# Mutating a minibinder against a bacterial glutaredoxin

A phenylalanine sits in a loop of the target, a glutaredoxin from Gammaproteobacteria, and a 63-residue helical minibinder gathers side chains around it. All structures and binding changes here are computational predictions, not observations.

Target sequence: MTGSAKVTVYTSAFCPYCIWAKRLLAEKPNIELNEIRIDQEPAQADIMVERSGGRMTVPQIFIGELHIGGYDDMAALDRDGRLDPILKESAEADG

Starting binder: SPPKPGEMPFQFFRALREGDTEEAERWAKFMLKEFGDRIRDDYDKMMKLIEEKKKELAAKALQ

Here is the predicted structure of the unmutated complex.
Amino acid sequence: MTGSAKVTVYTSAFCPYCIWAKRLLAEKPNIELNEIRIDQEPAQADIMVERSGGRMTVPQIFIGELHIGGYDDMAALDRDGRLDPILKESAEADG
Amino acid sequence: SPPKPGEMPFQFFRALREGDTEEAERWAKFMLKEFGDRIRDDYDKMMKLIEEKKKELAAKALQ
């Protein structure tokens, strides 16, 4: 038995897709959500860009160290039934 | 090609931090066009932030 999947979401104010990403993740069990507001912590914007391989968009979602992408990427994975296995694997690796 | 939706808030705050208030305004207006009246309150807040930055820059230019 393992702990929670550690999910990091980089967000900002004025970001409808950030709201939708958090709502989707809130429907998933066993998630430890860590939201990083790049409008409040500007140095984190540079870190997000580096971790995402150059993406200058919010949200950016990471499950553990795995870069999922933005909201559209995560929603597509969820729609295809691929998100839940990734979350489960992350929760198991963390344990 | 048009900017992605998640690019708009990122670029707005980047432009605002860099003092490029004209670019920040362009992003705020583009967001209003793309998302419509649902974000009218956010648009008003963005424009207020832009005005505050303009005042800050004008004050520094007089120093």
């Amino acid at each position: 038995m393992t702990g929670s999947a550690k999910v990091t979401v980089y967000t900002s104010a004025f970001c409808p897709y950030c709201i939708w990403a958090k709502r989707l993740l809130a429907e998933k069990p066993n998630i430890e959500l860590n939201e990083i507001r790049i409008d409040q912590e500007p140095a984190q914007a540079d870190i997000m860009v580096e971790r995402s391989g150059g993406r200058m968009t919010v949200p950016q979602i990471f499950i553990g160290e795995l870069h999922i992408g933005g909201y559209d990427d995560m929603a597509a994975l969820d729609r295809d039934g691929r998100l839940d296995p990734i979350l489960k694997e992350s929760a198991e690796a963390d344990g | 090609s048009p900017p992605k939706p998640g690019e708009m808030p990122f670029q707005f705050f980047r432009a605002l931090r860099e003092g490029d208030t004209e670019e920040a305004e362009r992003w705020a207006k583009f967001m209003l066009k793309e998302f419509g009246d649902r974000i009218r309150d956010d648009y008003d807040k963005m424009m207020k932030l832009i005005e505050e930055k303009k005042k800050e820059l004008a004050a520094k230019a007089l120093q």

That phenylalanine, target F14, meets binder F12 and F13 from helix 1 and D42, K45, M46 and L49 from helix 3. Nearby, binder F10 rests on a hydrophobic patch, and binder G6 makes a backbone-to-backbone hydrogen bond with target V58. Mutations are always in the binder, and each variant is compared with its parent, the best design so far.

## 1. P9A

Binder P9, in helix 1, lies against target C15 and V58. Under P9A, the predicted interaction is essentially unaffected, and the parent stays.

Alanine only grazes target S12, A13, F14 and V58, and binder F35 leaves target P16. Gains elsewhere may compensate: binder E7 meets target T57, while binder R17 forms a hydrogen bond to the target P42 backbone and a salt bridge with target D46.

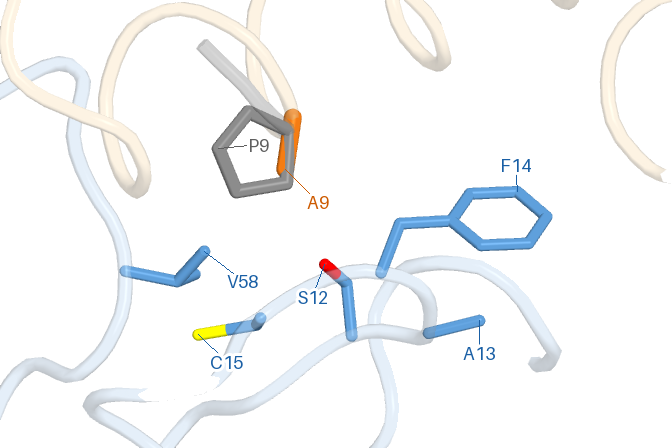
P9A, with the old side chain in gray, the new one in orange, and target S12, A13, F14, C15 and V58 in blue. Each close-up shows one of several predicted models, with close polar atoms joined by dashes; the discussion ignores those that don't recur across predictions.

## 2. F13V

Binder F13, in helix 1, covers target loop residues S12, A13, F14 and D39. The F13V variant is predicted to bind far worse and is dropped.

No reliable pose emerges. A short, branched valine probably cannot span the surface that the flat ring covers.

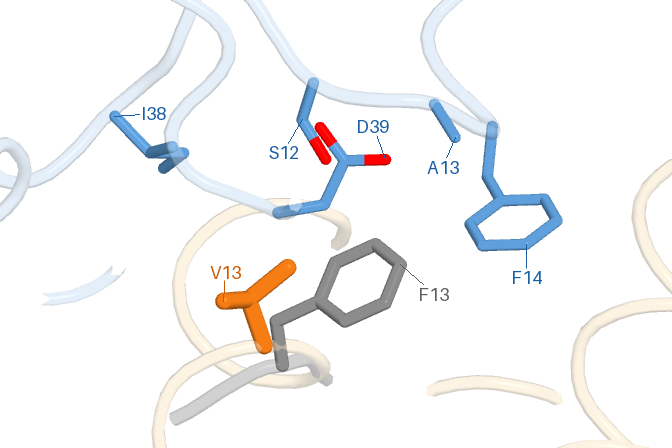
F13V beside target S12, A13, F14, I38 and D39.

## 3. E7D

Binder E7, in helix 1, only brushes target M56 and T57. Carrying E7D, the binder forms a weaker modelled interaction than the parent, so glutamate stays.

Aspartate settles against target T57, and binder P9 picks up target F14. The charge is unchanged, and these added contacts do not explain the loss.

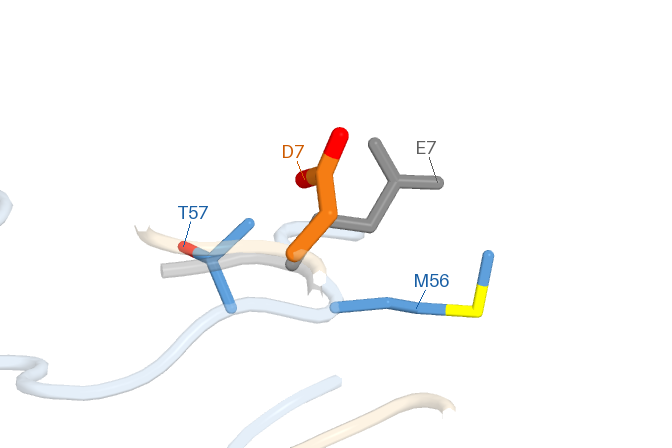
E7D beside target M56 and T57.

## 4. R38M

Binder R38, in helix 3, has no lasting contact with the target. With R38M, the binder is expected to grip better, and this variant becomes the parent.

Methionine lies on target P16 and W20, and binder I39 now reaches that proline too. A flexible, nonpolar chain likely suits these rings on a target helix better than a charged arginine does.

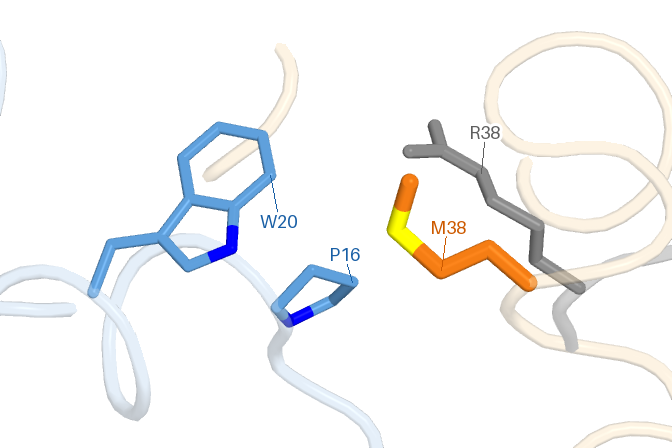
R38M beside target P16 and W20.

## 5. D44E

Binder D44, also in helix 3, has no regular partner on the target. Under D44E, computed binding is about the same, and the mutation is not kept.

Glutamate makes no lasting contact either, as might be expected of a conservative change outside the interface.

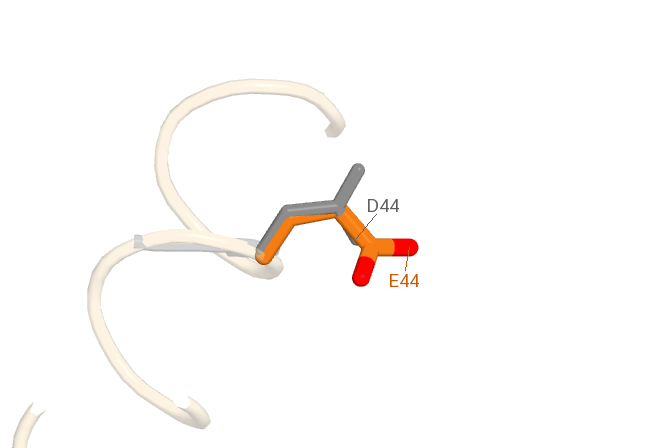
D44E, with no target residue close enough to draw.

## 6. F13Y

F13Y adds a hydroxyl to the binder ring that sits on target S12, A13, F14 and D39. The prediction is far worse binding, and the parent stands.

Tyrosine keeps target A13, F14 and D39 but loses S12. Binder F10 gains target A45, and binder R17 hydrogen-bonds to the target P42 backbone. The site may lack room for the longer side chain, or a partner for its hydroxyl.

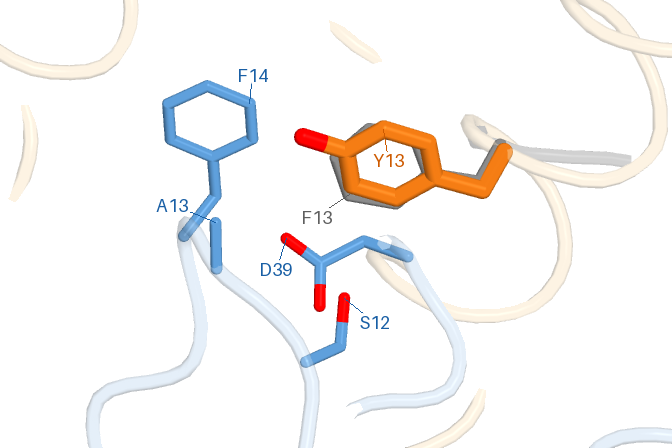
F13Y beside target S12, A13, F14 and D39.

## 7. P9Q/Q11I/M38F

Binder P9 contacts target C15 and V58, its helix 1 neighbour Q11 grazes target M56, and binder M38 covers target P16 and W20. Carrying P9Q/Q11I/M38F, the binder forms a far weaker predicted interaction, and the set is discarded.

The complex has no dependable pose. A larger, polar glutamine or a rigid phenyl ring could fit poorly, but the effects cannot be separated.

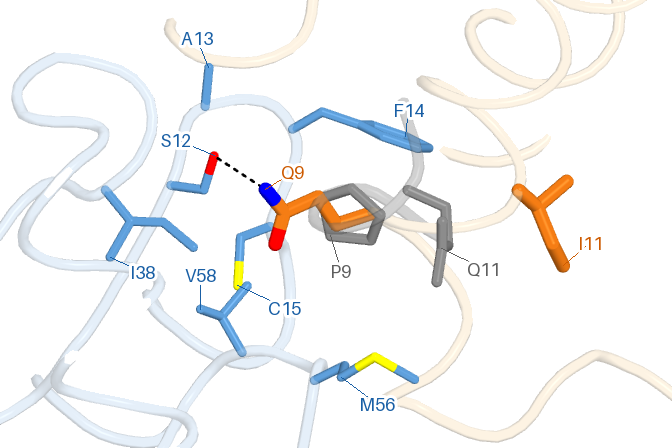
P9Q and Q11I among target residues including F14, C15, M56 and V58.

## 8. F13H

F13H puts a smaller, polar ring where binder F13 meets target S12, A13, F14 and D39. With it, the binder grips better in the model and becomes the parent, now R38M/F13H.

Histidine stays against target A13, F14 and D39 and adds a hydrogen bond to the A13 backbone. Taken with valine and tyrosine, this suggests a preference for a flat ring no longer than phenylalanine, with polarity useful where it finds a partner.

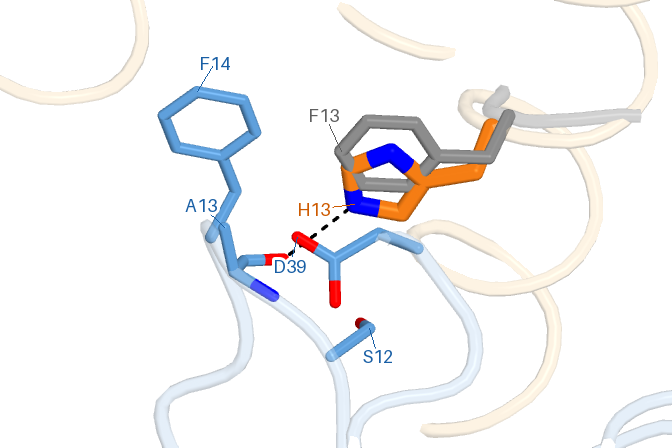
F13H beside target S12, A13, F14 and D39.

## 9. A59K

Binder A59 lies near the end of helix 3, without a stable target contact. Under A59K, the predicted interaction is about unchanged, so the parent stays.

Lysine also finds no partner, which probably explains why the added charge matters little.

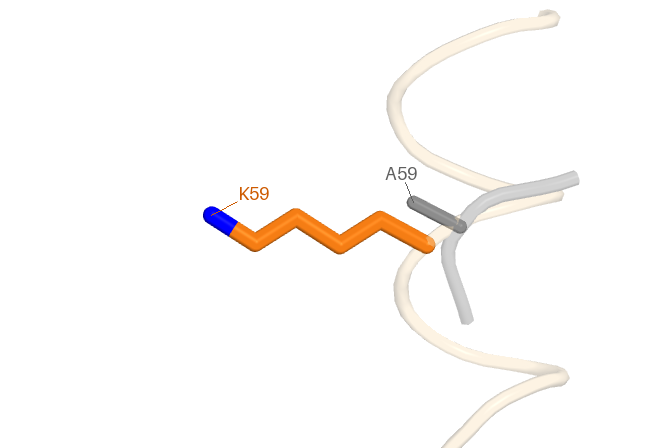
A59K, with no target residue near enough to show.

## 10. D42Y

Binder D42, in helix 3, borders target F14. The D42Y variant is computed to bind worse and is set aside.

Tyrosine keeps target F14 and adds P16, so lost contacts are not the explanation. Its bulk may crowd the site, or the aspartate's charge may be useful.

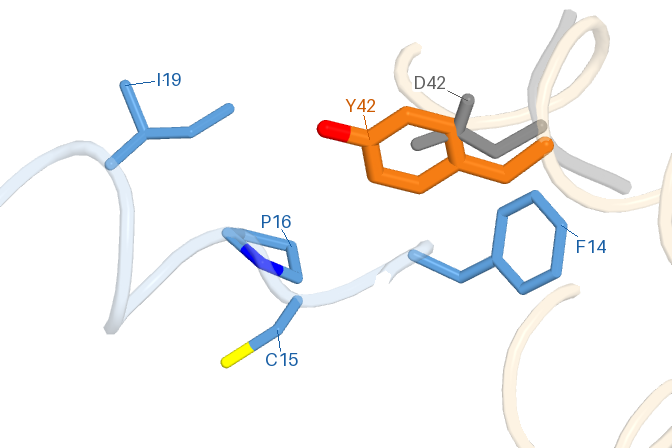
D42Y beside target F14, C15, P16 and I19.

## 11. M46W

Binder M46, a turn further along helix 3, also presses on target F14. Carrying M46W, the binder forms a far weaker modelled interaction, and methionine is retained.

No trustworthy pose is found. The rigid indole is probably too large for the space around target F14, where methionine can bend to fit.

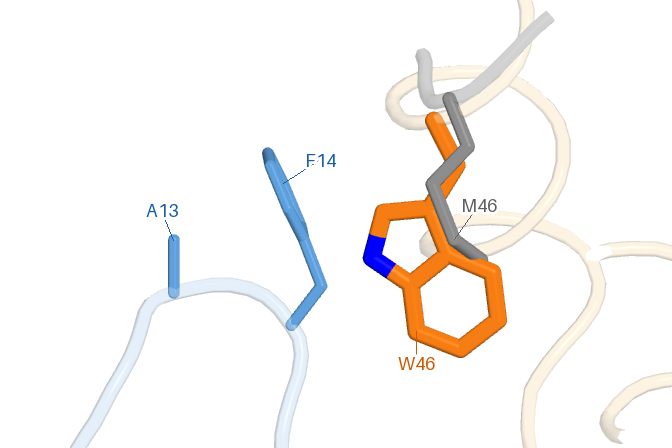
M46W beside target A13 and F14.

## 12. P5H/H13F/A59K

Binder P5, in the opening loop, rests on target Y17. Binder H13 contacts target A13, F14 and D39, while binder A59 has no partner. With P5H/H13F/A59K, the predicted grip is worse, and the parent stays.

Binder H5 lies on target Y17 and hydrogen-bonds to it. Binder F13 regains target S12 but lacks the bond to the A13 backbone, and the lysine stays free. Undoing F13H plausibly contributes to the loss, though the share of P5H is unknown.

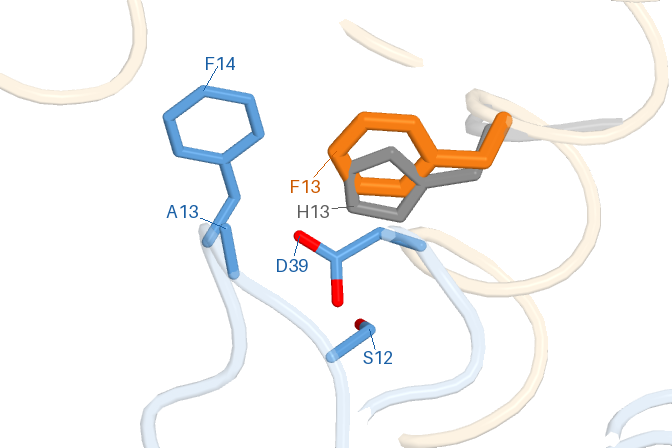
H13F beside target S12, A13, F14 and D39.

## 13. P5A/E7Q/F10A

Binder P5 meets target Y17, and binder E7 skims target M56 and T57. Binder F10, in helix 1, nestles among target I38, M48, V49 and M56. Under P5A/E7Q/F10A, interaction is predicted to be strongly disfavoured, and none of the mutations is kept.

The binder cannot be placed with confidence. Stripping the ring from the hydrophobic patch is a likely cause, but F10A is not tested alone.

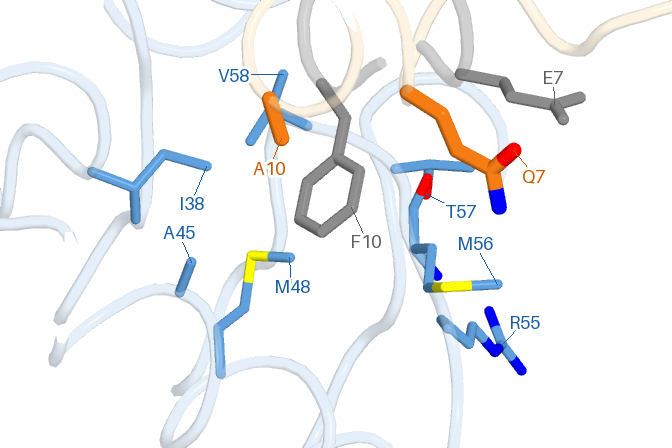
F10A and E7Q, with the variant laid onto the parent's pose, near target I38, M48, M56 and T57.

## 14. E7K

E7K reverses the charge of binder E7, which lightly touches target M56 and T57. This variant is expected to bind far worse and is dropped.

Lysine lies against target T57, binder P9 gains target S12, and binder M31 gains target F14. However, binder F10 loses target M48 and V49, and binder H13 loses its hydrogen bond. Helix 1 seems to shift off its anchors. Since aspartate also fares worse, both the length and the charge of glutamate may matter.

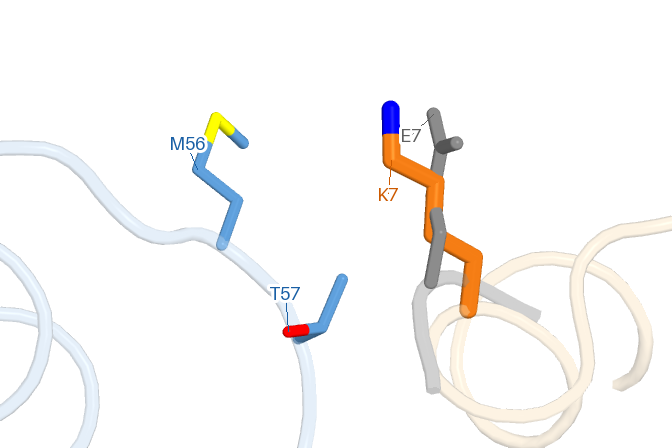
E7K beside target M56 and T57.

## 15. I39Y

Binder I39, in helix 3, leans on target P16. Carrying I39Y, the binder forms a far weaker computed interaction, so isoleucine stays.

Tyrosine keeps target P16 and hydrogen-bonds to the target F14 backbone, while binder F10 gains target T57. These contacts do not account for the drop, though fitting the larger ring may strain the binder.

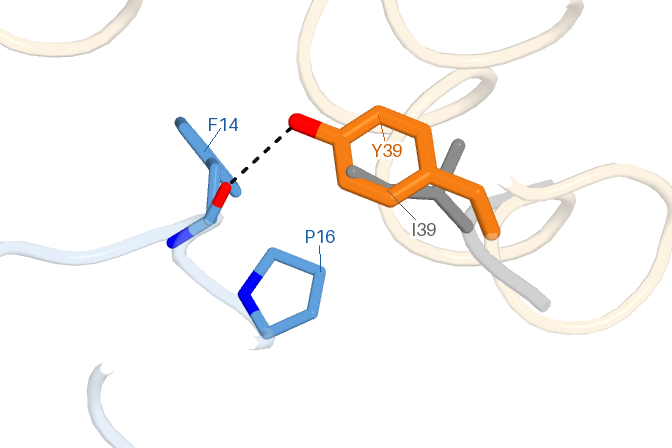
I39Y beside target F14 and P16.

## 16. P5H/M8G/H13F

Binder P5 rests on target Y17, and binder M8, in helix 1, has no lasting target contact. Binder H13 touches target A13, F14 and D39. With P5H/M8G/H13F, the binder is predicted to grip better, and all three mutations pass into the new parent.

Binder H5 stays on target Y17, which gains a hydrogen bond from binder E34 in helix 2. Binder F13 keeps the histidine's packing without its hydrogen bond, and G8 has no stable partner.

The weaker variant 12 shares P5H/H13F, and its A59K is neutral alone, so the comparison points toward M8G in this background. Glycine may let the start of helix 1 settle differently, but that is an inference.

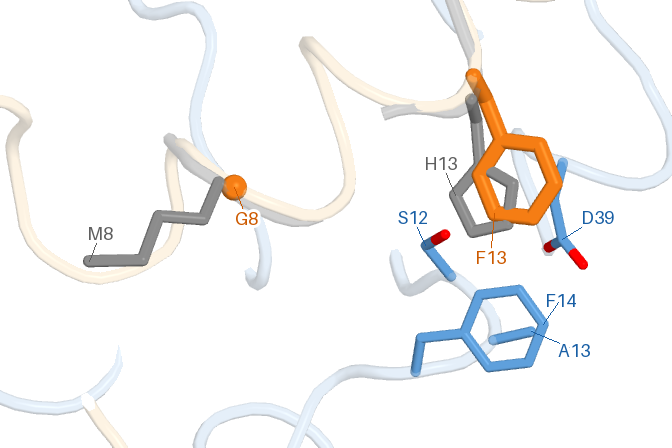
H13F and M8G, with target S12, A13, F14 and D39.

## 17. F10H

Binder F10 occupies the patch formed by target I38, M48, V49 and M56. Under F10H, the modelled interaction is disfavoured, and the parent stands.

Histidine touches target I38, A45 and M56 and hydrogen-bonds to the M56 backbone, but gives up M48 and V49. The bond from binder E34 to target Y17 also goes. A polar contact apparently cannot repay the lost hydrophobic packing here.

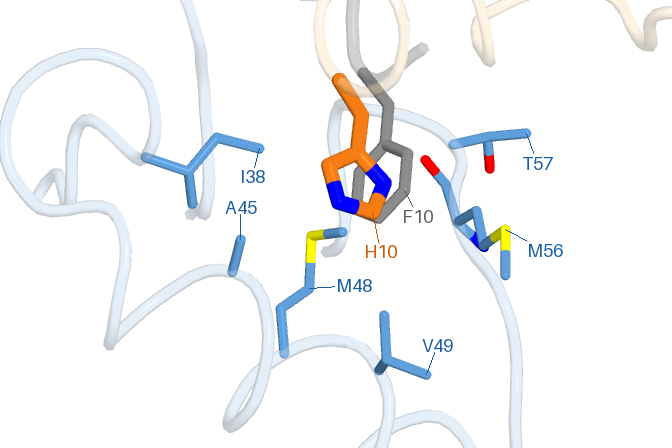
F10H beside target I38, A45, M48, V49, M56 and T57.

## 18. F10D

F10D replaces the same binder ring, on target I38, M48, V49 and M56, with a short acid. The prediction is far worse binding, so phenylalanine stays.

No convincing pose remains. Burying a charge among nonpolar side chains is costly, which may be why aspartate fares worse than histidine.

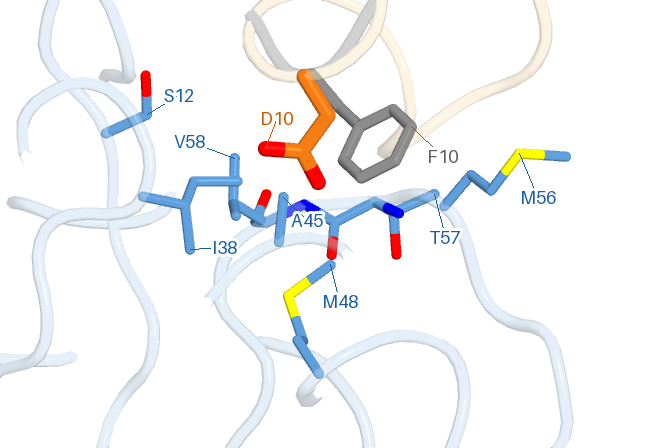
F10D, with the variant laid onto the parent's pose, near target I38, A45, M48 and M56.

## 19. E7R/F35I/L49I

Binder E7 grazes target M56 and T57, binder F35 in helix 2 covers target P16 and Y17, and binder L49 in helix 3 meets target F14. Carrying E7R/F35I/L49I, the binder forms a far weaker predicted interaction, and the parent is retained.

Binder R7 and I49 keep their predecessors' contacts, and binder F13 gains target S12, but I35 falls away from the target. Binder E34 loses target Y17, and binder M38 loses target P16 and W20. Removing the ring may loosen this whole flank, although the charge reversal also echoes E7K, so no single mutation takes the blame.

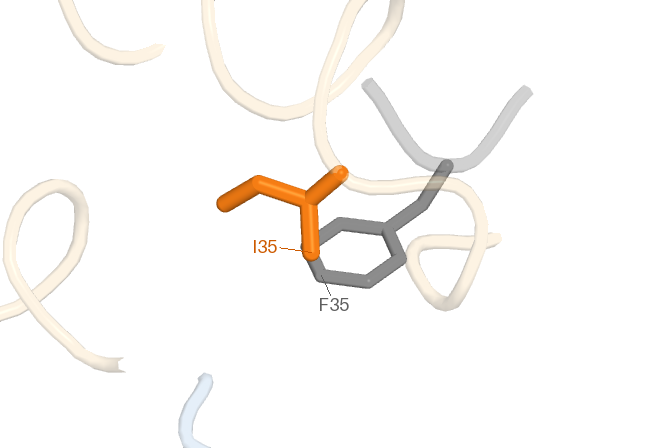
F35I, with the old binder laid onto the new pose and no target residue close enough to draw.

## The final design

The best design is variant 16, which differs from the start by P5H/M8G/R38M. It is predicted to bind far better than the starting binder, and its interface is modelled with confidence.

Final binder: SPPKHGEGPFQFFRALREGDTEEAERWAKFMLKEFGDMIRDDYDKMMKLIEEKKKELAAKALQ

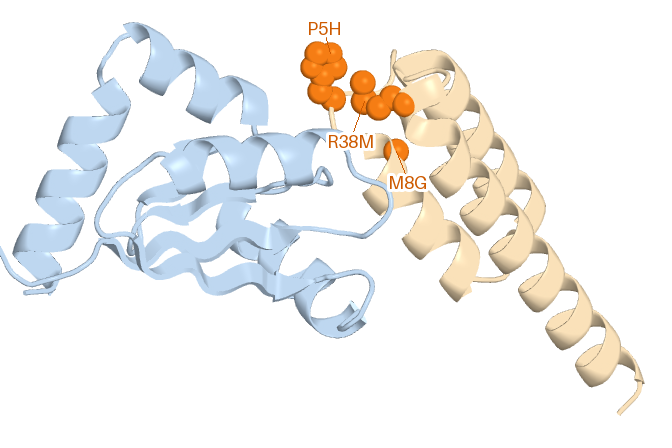
The final complex, with the target in pale blue, the binder in pale orange and the side chains that differ from the start as orange spheres.

## What this target wants

The predictions favour a close fit around target F14, supplied by binder P9, F12, F13, D42, K45, M46 and L49. Binder position 13 prefers a compact, flat ring: histidine wins the direct comparison, and phenylalanine serves in the best design. Position 10 favours phenylalanine over polar or charged replacements on target I38, M48, V49 and M56, while the binder G6 backbone pairs with target V58.

Target P16, Y17 and W20 favour nonpolar cover from binder F35, M38 and I39, with the clearest evidence for methionine at 38. Binder H5 and E34 also engage target Y17 in the best design, which carries glycine at position 8.

The predictions argue for keeping glutamate at binder position 7, and against valine or tyrosine at 13 and large aromatics at 39, 42 and 46. Extra contacts or hydrogen bonds alone do not ensure better predicted binding, and the favoured designs extend the interface while leaving its hydrophobic anchors seated.